Biochemist: The target is a DUF1795 domain-containing protein from Actinomycetota, possibly just one domain of it. Its sequence: MNGRRGVLLLLTIVACSHPSMPRYQPSDLAAIELRPADAPSGLAYVPQFSGDQDLKAFARDDAEQARLAADGFELGNGALFVPADRVSGGRLTARDPIVQGTVAVFSRDEGASASLGRFLDDLRTRQLRGVTDGPPPALGDESYRLEATNADGASVTVLAWRHANLVLVVIGTSFAPASVERLAHLVDARALAAFPSRASV

The starting binder is an antibody Fv: VH: EVKLEESGGGLVQPGGSMKLSCAASGFDIDSHRMDWVRQSPEKGLEWVAEIQRLIPFDAIHYAESVKGRFTVSRDDSKSSVYLQMNSLRAEDTGIYYCSGKSYEYWGQGTLVTVSA VL: QVVLTQSPGIMSASPGEKVTITCSASSSVDSIYWFQQKPGTSPKLWIYSTSNLASGVPARFRGSGSGTSYSLTISRMEAEDAATYYCQQSDGDEDTFGGGTKLEIK

Modelled complex:
């Protein structure tokens, strides 16, 4: 029965599961991320709160930093869009139209999937109110749609999905769900084009 | 029962630094706006800074009088909000309150004295 | 920055007397909050969004106003109402508070 502590054997098998499969690299994020030119009408890109994020910048607290490290987080990117008259430090409220796109690369597909699941669980249980799971977008290897309100009663639409080792999220607050979907499809098309085996065939 | 408890105040010389902490219990800080407000006899109540979770983005705003010198932050795993104060001036003297959920909750305050 | 000017700065009222405290804004705001503070304690939210009483606030309190002119009214003064009252706005780039009105019991 001590040989059934073959947790070592299972760990060995997991370590070898995808040694040569193509995957996204941190350098691919520049081709995938939302850009200033992608700004929805009336909104503008906020450079001060957008850009590439290492582990420390991406994690919101020490506990999240530890979990992301264990999942194999390598690099993220956030792109924030707010009303154009607020870009230079104007005050934002939870009822303003706000859009954020996030992409994150992990060393492993399993880590990306675990991170996505934990992010969605946190939204459902702590951050959002009145959560309804909507029809997921037909995007990626797994995808989710949340329709909810924030603590101030403003509408929130979340589209979140994964391609292999890449997590992708688009969130709109007080923003039309169809416009959130349009941005999600834009990012997804870029992700598909950046993945060598899918883009070449 | 909601409770906010500030700590870290005390005496500091001009140009010095100090970090205030606000520990919350009975209240989930990660979904609500948190504020620092100070009070002095000369200026009365004065808003200092806010931090608001706008998913997944934290919107942070400072009063002009403290911008560039003060930094607000939060650690949701510790249910805490912080105010790092640098380059302190005599006019920063006062009682510093932590306030939550758009001023619905207030701590007892912590005294900061900036004096040569 | 929106400057809030409270009037009067200090006043006294007898039990049962009607009390009115005013708050004037330097530019139009959408709403005003009111806070009560007693010596040695932190402020308490008293009235939110101009006219809504916070939890536990007695019905003798009323908030009203619009634009640049707002008021807090106590229909019948009671000894426990003696405190300092502050108005506050959040419509500008910074939250600002009024200078306060100290209400004393005669």
């Amino acid at each position: 029965m001590n040989g059934r502590r073959g947790v070592l054997l299972l760990l060995t098998i997991v370590a070898c599961s995808h040694p040569s499969m193509p995957r996204y690299q941190p350098s691919d994020l520049a081709a995938i991320e939302l850009r200033p030119a992608d700004a929805p009408s009336g909104l503008a890109y906020v450079p001060q709160f957008s850009g590439d994020q290492d582990l420390k910048a991406f994690a919101r607290d020490d506990a999240e930093q530890a979990r992301l490290a264990a999942d194999g987080f390598e690099l993220g990117n956030g792109a924030l869009f707010v009303p154009a008259d607020r870009v230079s430090g104007g005050r934002l409220t939870a009822r303003d139209p706000i859009v954020q796109g996030t992409v994150a690369v992990f060393s492993r597909d399993e880590g990306a999937s675990a991170s996505l699941g934990r992010f969605l669980d946190d939204l459902r249980t702590r951050q959002l109110r009145g959560v309804t799971d909507g029809p997921p977008p037909a995007l990626g290897d797994e995808s989710y749609r949340l329709e909810a309100t924030n603590a101030d009663g403003a509408s929130v639409t979340v589209l979140a999905w994964r391609h292999a080792n890449l997590v992708l999220v688009v969130i709109g607050t007080s923003f039309a769900p169809a416009s959130v979907e349009r941005l999600a499809h834009l990012v997804d098309a870029r992700a598909l084009a950046a993945f060598p085996s899918r883009a070449s065939v | 029962e909601v409770k906010l408890e500030e700590s870290g105040g005390g005496l500091v010389q001009p140009g010095g630094s100090m970090k205030l902490s606000c520990a919350a219990s009975g209240f989930d800080i990660d979904s609500h706006r948190m504020d620092w407000v100070r009070q002095s006899p000369e200026k009365g109540l004065e808003w200092v800074a806010e931090i608001q979770r706008l998913i997944p983005f934290d919107a942070i705003h400072y009063a002009e009088s403290v911008k560039g010198r003060f930094t607000v932050s939060r650690d949701d795993s510790k249910s805490s909000v912080y105010l790092q104060m640098n380059s302190l001036r005599a006019e920063d003297t006062g009682i510093y309150y932590c306030s939550g959920k758009s001023y619905e909750y207030w701590g007892q305050g912590t005294l900061v004295t900036v004096s040569a | 920055q929106v400057v809030l000017t409270q009037s009067p700065g200090i006043m006294s009222a007898s039990p049962g007397e009607k009390v009115t405290i005013t708050c004037s804004a330097s530019s139009s705001v959408d709403s005003i909050y009111w806070f009560q503070q007693k010596p040695g304690t932190s402020p308490k939210l008293w009235i939110y969004s101009t006219s809504n009483l916070a939890s536990g606030v007695p019905a003798r309190f009323r908030g009203s106003g619009s634009g640049t002119s707002y008021s807090l009214t106590i229909s019948r003064m009671e000894a426990e109402d003696a405190a300092t009252y502050y108005c506050q706005q959040s419509d500008g780039d910074e939250d600002t508070f009024g200078g306060g009105t100290k209400l004393e019991i005669k």

What is the site like?

Structural biologist: It has a hydrophobic patch, including Leu80, Leu92, Ile98, Phe119 and Leu123, bordered by Arg60, Arg91 and Arg126. Target residues carry no prefix; H: and L: mark the antibody's heavy and light chains, each numbered sequentially. CDR-H2 covers the patch, CDR-H1 lies near Arg126, and CDR-L3 meets Arg91. Every structure and outcome here is computed, and no binding has been measured.

Biochemist: What happens with H:D28N, H:D30S and H:F57L?

Structural biologist: Predicted binding is reduced, and the variant cannot be placed reliably. H:Asp30 had a salt bridge to Arg126, H:Asp28 grazed that arginine, and H:Phe57 rested against Leu80 and Leu92. Losing either negative charge or ring surface could be responsible.

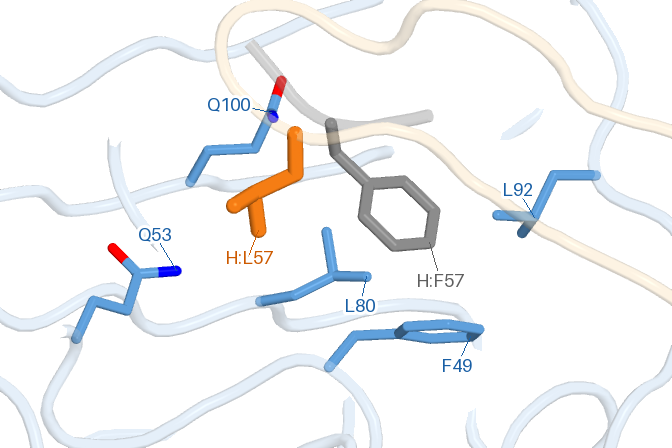
H:F57L near Leu80 and Leu92, with the old side chain gray, the new one orange and target residues blue. These views use one predicted model apiece and draw its polar contacts as dashes; a bond that most other predictions lack is treated as absent in the text.

Biochemist: And H:R33Y with L:D93G?

Structural biologist: This pair also reduces predicted binding, leaving the pose uncertain. H:Arg33 sat near the like-charged Arg91, and L:Asp93 brushed it. Any relief from repulsion may be outweighed by losing an acid and loosening CDR-L3 with glycine.

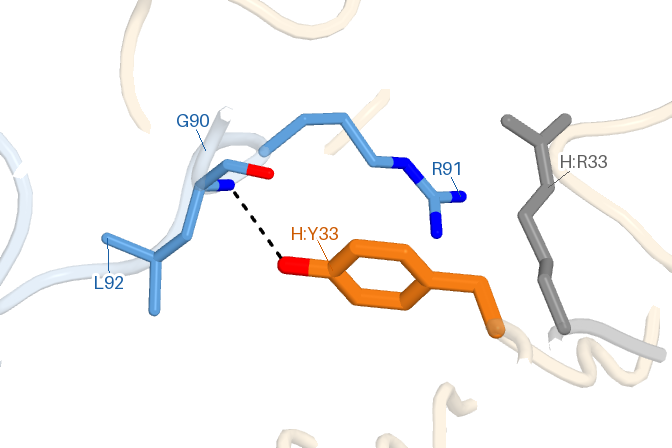
H:R33Y beside Gly90, Arg91 and Leu92.

Biochemist: What about H:S102R, L:I32M and L:D93E?

Structural biologist: Predicted binding is improved, making this the working design. H:102 in CDR-H3 and L:32 in CDR-L1 have no lasting target contact before or after, and L:Glu93 only skims Arg91, as the aspartate did. Framework residue H:Asp75 now touches Asp61, but the contacts hardly explain the gain.

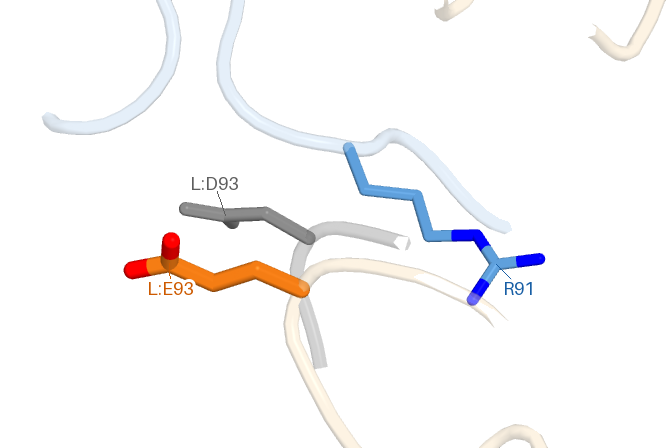
L:D93E next to Arg91.

Biochemist: Suppose we add H:S31Y and H:F57I.

Structural biologist: They improve predicted binding, and both join the working design. H:Ser31 had only glancing contacts here, whereas tyrosine lies along Gln127, Leu128 and Arg129 and hydrogen-bonds to the backbone of Asn150 and Ala151. H:Ile57 keeps Leu80 but gives up Leu92, and H:Asp76 gains a salt bridge to Arg60. The tyrosine's reach plausibly helps, though the swaps are not separated.

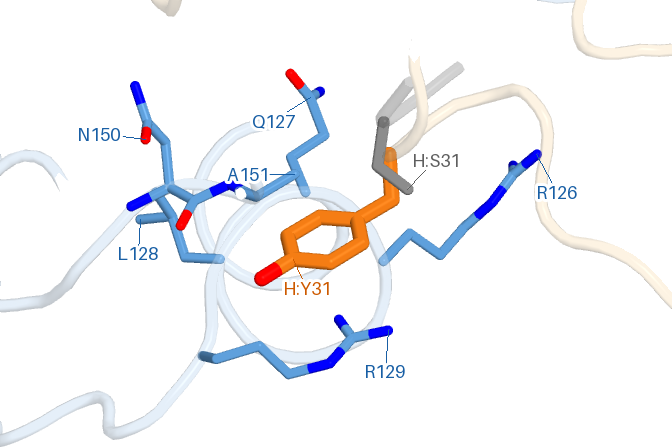
H:S31Y among Arg126 to Arg129, Asn150 and Ala151.

Biochemist: How does H:I57F do alongside L:G92S?

Structural biologist: Predicted binding is sharply reduced, with no trustworthy pose. H:Ile57 touched Leu80, and L:Gly92 hydrogen-bonded to Arg91 through its backbone. Phenylalanine was accommodated earlier, so the trouble may be the serine, or the ring in combination with H:Tyr31.

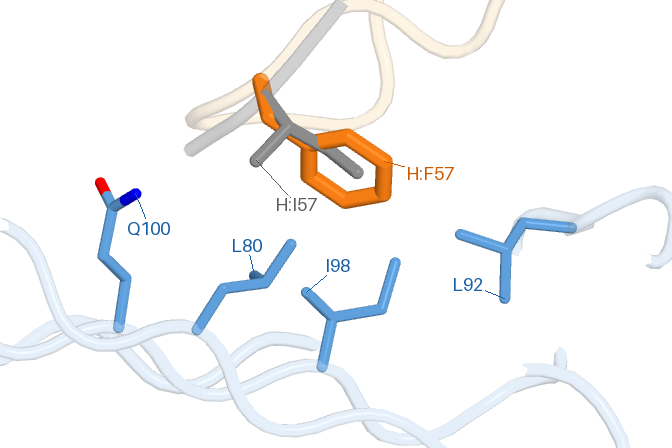
H:I57F overlaid on the earlier pose, near Leu80, Leu92, Ile98 and Gln100.

Biochemist: And H:Y31M with L:G92W?

Structural biologist: The result is reduced predicted binding. Methionine reaches Arg126, Gln127 and Arg129, but has no hydroxyl to replace the tyrosine's bonds to Asn150 and Ala151, which may be the cost. L:Trp92 retains the backbone bond to Arg91, so that bond does not require glycine.

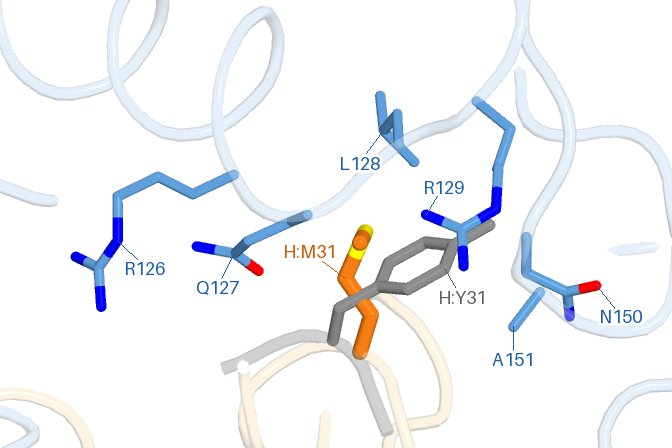
H:Y31M near Arg126 to Arg129, Asn150 and Ala151.

Biochemist: What comes of H:Y31S, H:I57F and L:S90D?

Structural biologist: Predicted binding is reduced. H:Phe57 recovers Leu92, but H:Ser31 merely brushes Arg126 and Ala151, and L:Asp90 lacks the serine's backbone bond to Arg91. H:Ile55 also leaves Leu123, and the H:Asp76 bridge to Arg60 disappears. The ring apparently cannot offset so much.

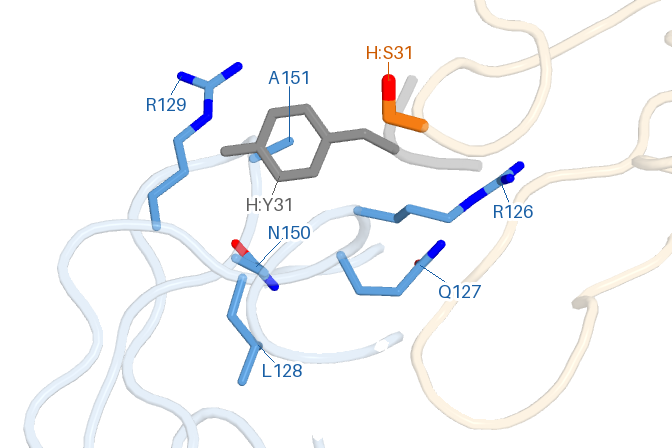
H:Y31S beside Arg126 to Arg129, Asn150 and Ala151.

Biochemist: How about L:S90H and L:D95Y?

Structural biologist: A large reduction in predicted binding follows, and no dependable pose emerges. Both old residues held Arg91, L:Ser90 through its backbone and L:Asp95 by a salt bridge. Two rings may crowd the arginine while depriving it of a countercharge.

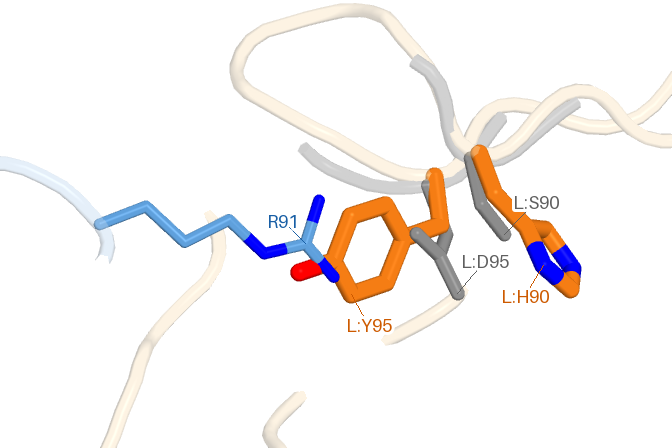
L:D95Y and L:S90H overlaid on the earlier pose, around Arg91.

Biochemist: And H:L54H with H:I57M, both in CDR-H2?

Structural biologist: Again predicted binding is greatly reduced, and the placement is unresolved. H:Leu54 nestled among Leu92, Thr93, Ala94 and Ile98, while H:Ile57 met Leu80. Polar histidine may suit that largely nonpolar surface poorly, although flexible methionine could contribute.

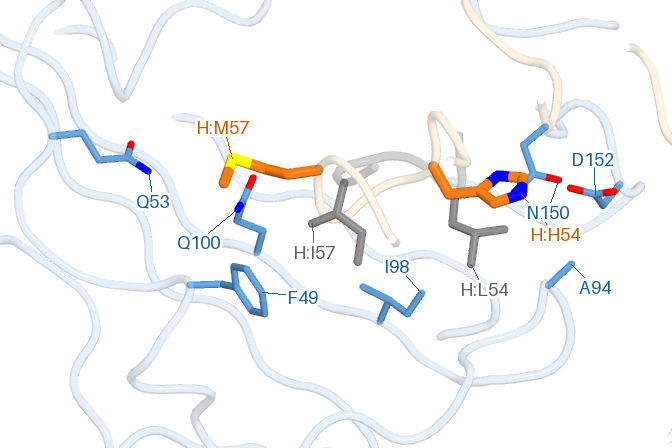
H:L54H and H:I57M overlaid on the earlier pose, near Phe49, Ala94, Ile98 and Gln100.

Biochemist: What do H:Y31Q, H:L54V and L:E93Q give?

Structural biologist: Reduced predicted binding. H:Gln31 bonds to the Arg126 backbone but misses Asn150 and Ala151, and the shorter H:Val54 loses Leu92. L:Gln93 preserves the hydrogen bond that glutamate makes to the Arg91 backbone in the working design, minus the charge. H:Asp30 and H:Ile55 also lose packing against Arg126 and Leu123, respectively, so several losses may add up.

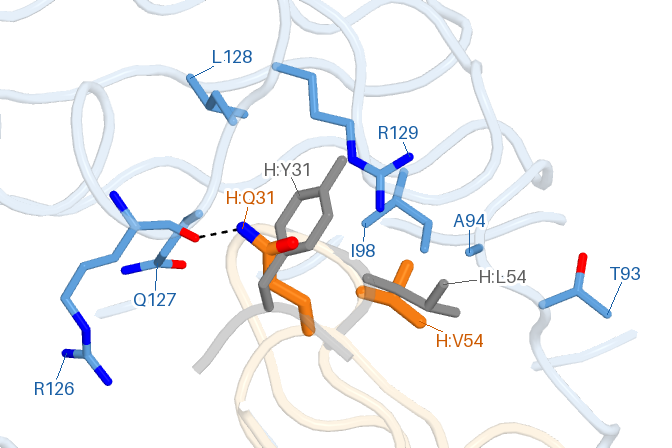
H:Y31Q and H:L54V with Thr93, Ala94, Ile98 and Arg126 to Arg129.

Biochemist: What if we combine H:Y31S, H:P56K and H:I57F?

Structural biologist: Predicted binding is improved, and the working design takes all three. H:Ser31 trades the tyrosine's broad contact for a hydrogen bond to Arg129. H:Pro56 sat against Ile98, Gln100 and Ile171; lysine touches Phe119 and bonds to Gln100 through its backbone. H:Phe57 now spans Leu80, Leu92, Ile98 and Gln100. H:Asp28 bridges to Arg126, and H:Asp30 engages Arg60 and Gln127, though H:Leu54 and H:Ile55 shed some packing.

Two of these swaps are reversions, so H:P56K alone separates this variant from the one it now outranks by two steps, the design just before H:Tyr31 arrived. Replacing proline frees a backbone NH and may let the loop settle differently.

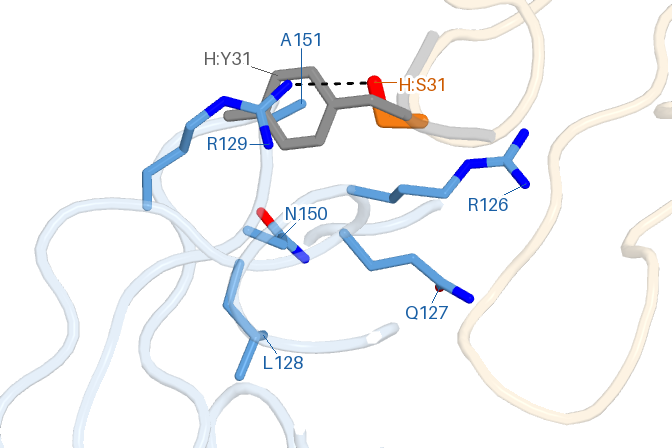
H:Y31S with Arg126 to Arg129, Asn150 and Ala151.

Biochemist: And H:H32S with L:S90D?

Structural biologist: The pair improves predicted binding and is carried forward. H:His32 grazed Arg129 and Ala151, while serine makes no consistent contact. L:Asp90 again gives up the backbone bond to Arg91. H:Asp30 is no longer close to Asp122, which may ease repulsion, but the contacts offer no clear explanation.

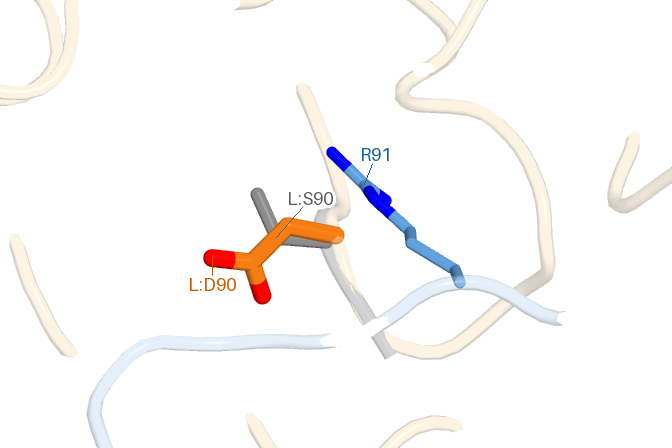
L:S90D beside Arg91.

Biochemist: What about H:R53S, H:I55V and L:D95N?

Structural biologist: Predicted binding is steeply reduced, and the pose shifts. H:Ile55 was tucked against Phe119, Leu123 and Ile171, with a backbone bond to Gln127; valine ends up by Phe49 and Leu80. H:Ser53 loses the arginine's contact with Arg60, and neutral L:Asn95 loses the Arg91 salt bridge. The H:Asp28 bridge to Arg126 goes too. Several anchors seem to give way together.

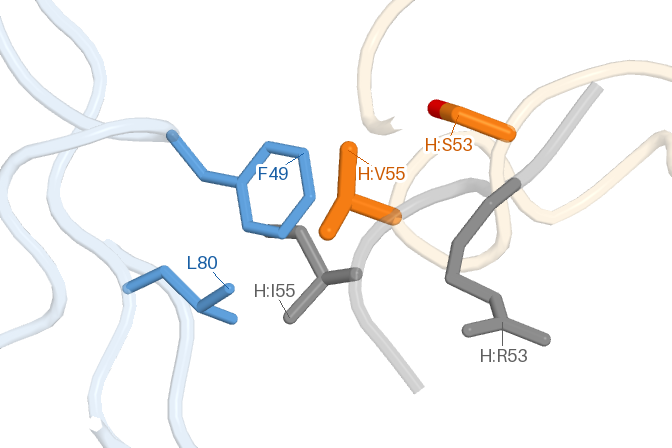
H:I55V and H:R53S near Phe49 and Leu80, with the old binder overlaid on the new pose.

Biochemist: How do H:D28Y and H:R53F fare?

Structural biologist: They reduce predicted binding. H:Tyr28 leans on Thr125 and Arg126 but cannot form the aspartate's salt bridge. H:Phe53 drops the Arg60 contact and bonds to Gln127 through its backbone. Other bonds reshuffle, with H:Asp30 and H:Ile55 losing theirs to Gln127. Removing the like charge near Arg60 apparently does not compensate.

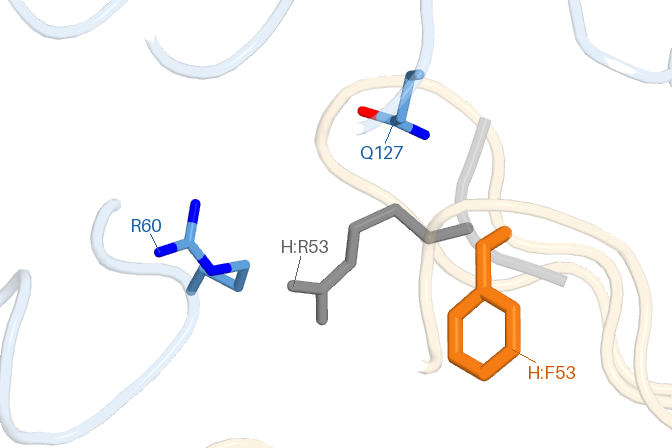
H:R53F with Arg60 and Gln127.

Biochemist: And H:Q52K with H:F57I?

Structural biologist: Predicted binding is reduced by a wide margin, and the antibody moves. H:Gln52 hydrogen-bonded to Asp152; lysine, despite its complementary charge, goes to the Leu92 backbone instead. H:Ile57 keeps only Leu80 of the ring's partners. Isoleucine served earlier beside H:Pro56, so either the lysine is at fault or this loop arrangement depends more on the ring.

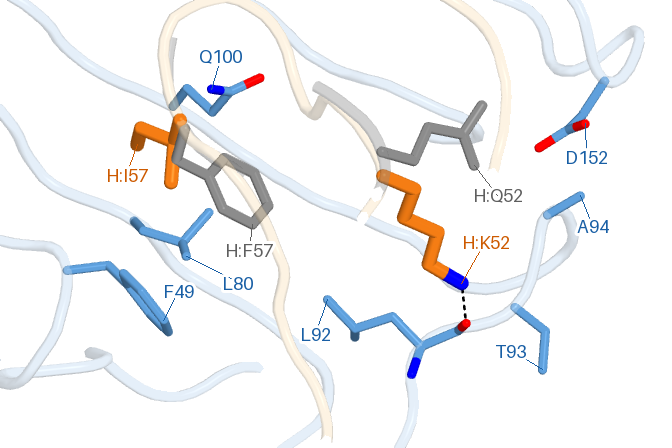
H:F57I and H:Q52K among Leu80, Leu92, Gln100 and Asp152.

Biochemist: Which design comes out best overall?

Structural biologist: The one completed by H:H32S and L:S90D, which also carries H:P56K, H:S102R, L:I32M and L:D93E. Its predicted binding is greatly improved over the start, and its interface is modelled with confidence. Its sequence: VH: EVKLEESGGGLVQPGGSMKLSCAASGFDIDSSRMDWVRQSPEKGLEWVAEIQRLIKFDAIHYAESVKGRFTVSRDDSKSSVYLQMNSLRAEDTGIYYCSGKRYEYWGQGTLVTVSA VL: QVVLTQSPGIMSASPGEKVTITCSASSSVDSMYWFQQKPGTSPKLWIYSTSNLASGVPARFRGSGSGTSYSLTISRMEAEDAATYYCQQDDGEEDTFGGGTKLEIK

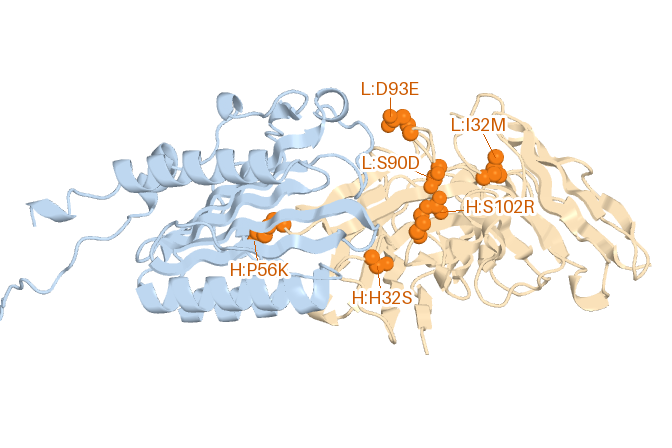
The final complex, with the target pale blue, the binder pale orange and side chains that differ from the start as orange spheres.

Biochemist: So what does this target want from a binder?

Structural biologist: The predictions favor hydrophobic CDR-H2 side chains on the central patch: H:Leu54 at Ala94, H:Ile55 against Phe119, Leu123 and Ile171, and H:Phe57 across Leu80, Leu92 and Ile98. At H:56 they prefer lysine to proline, with its backbone bonded to Gln100. H:Gln52 supplies a neutral partner for Asp152.

Around the edge they favor acids, with H:Asp28 and H:Asp30 near Arg126 and Gln127, and H:Glu50, L:Glu93 and L:Asp95 around Arg91. H:31 depends on context: tyrosine does well alongside H:Pro56, and serine suffices with H:Lys56.

Most swaps came in groups, so individual blame is tentative. Still, the predictions argue against neutralizing those acids, shortening H:Leu54 or H:Ile55, putting a polar ring at H:54, or replacing H:Arg33 or H:Arg53 merely because a target arginine is nearby.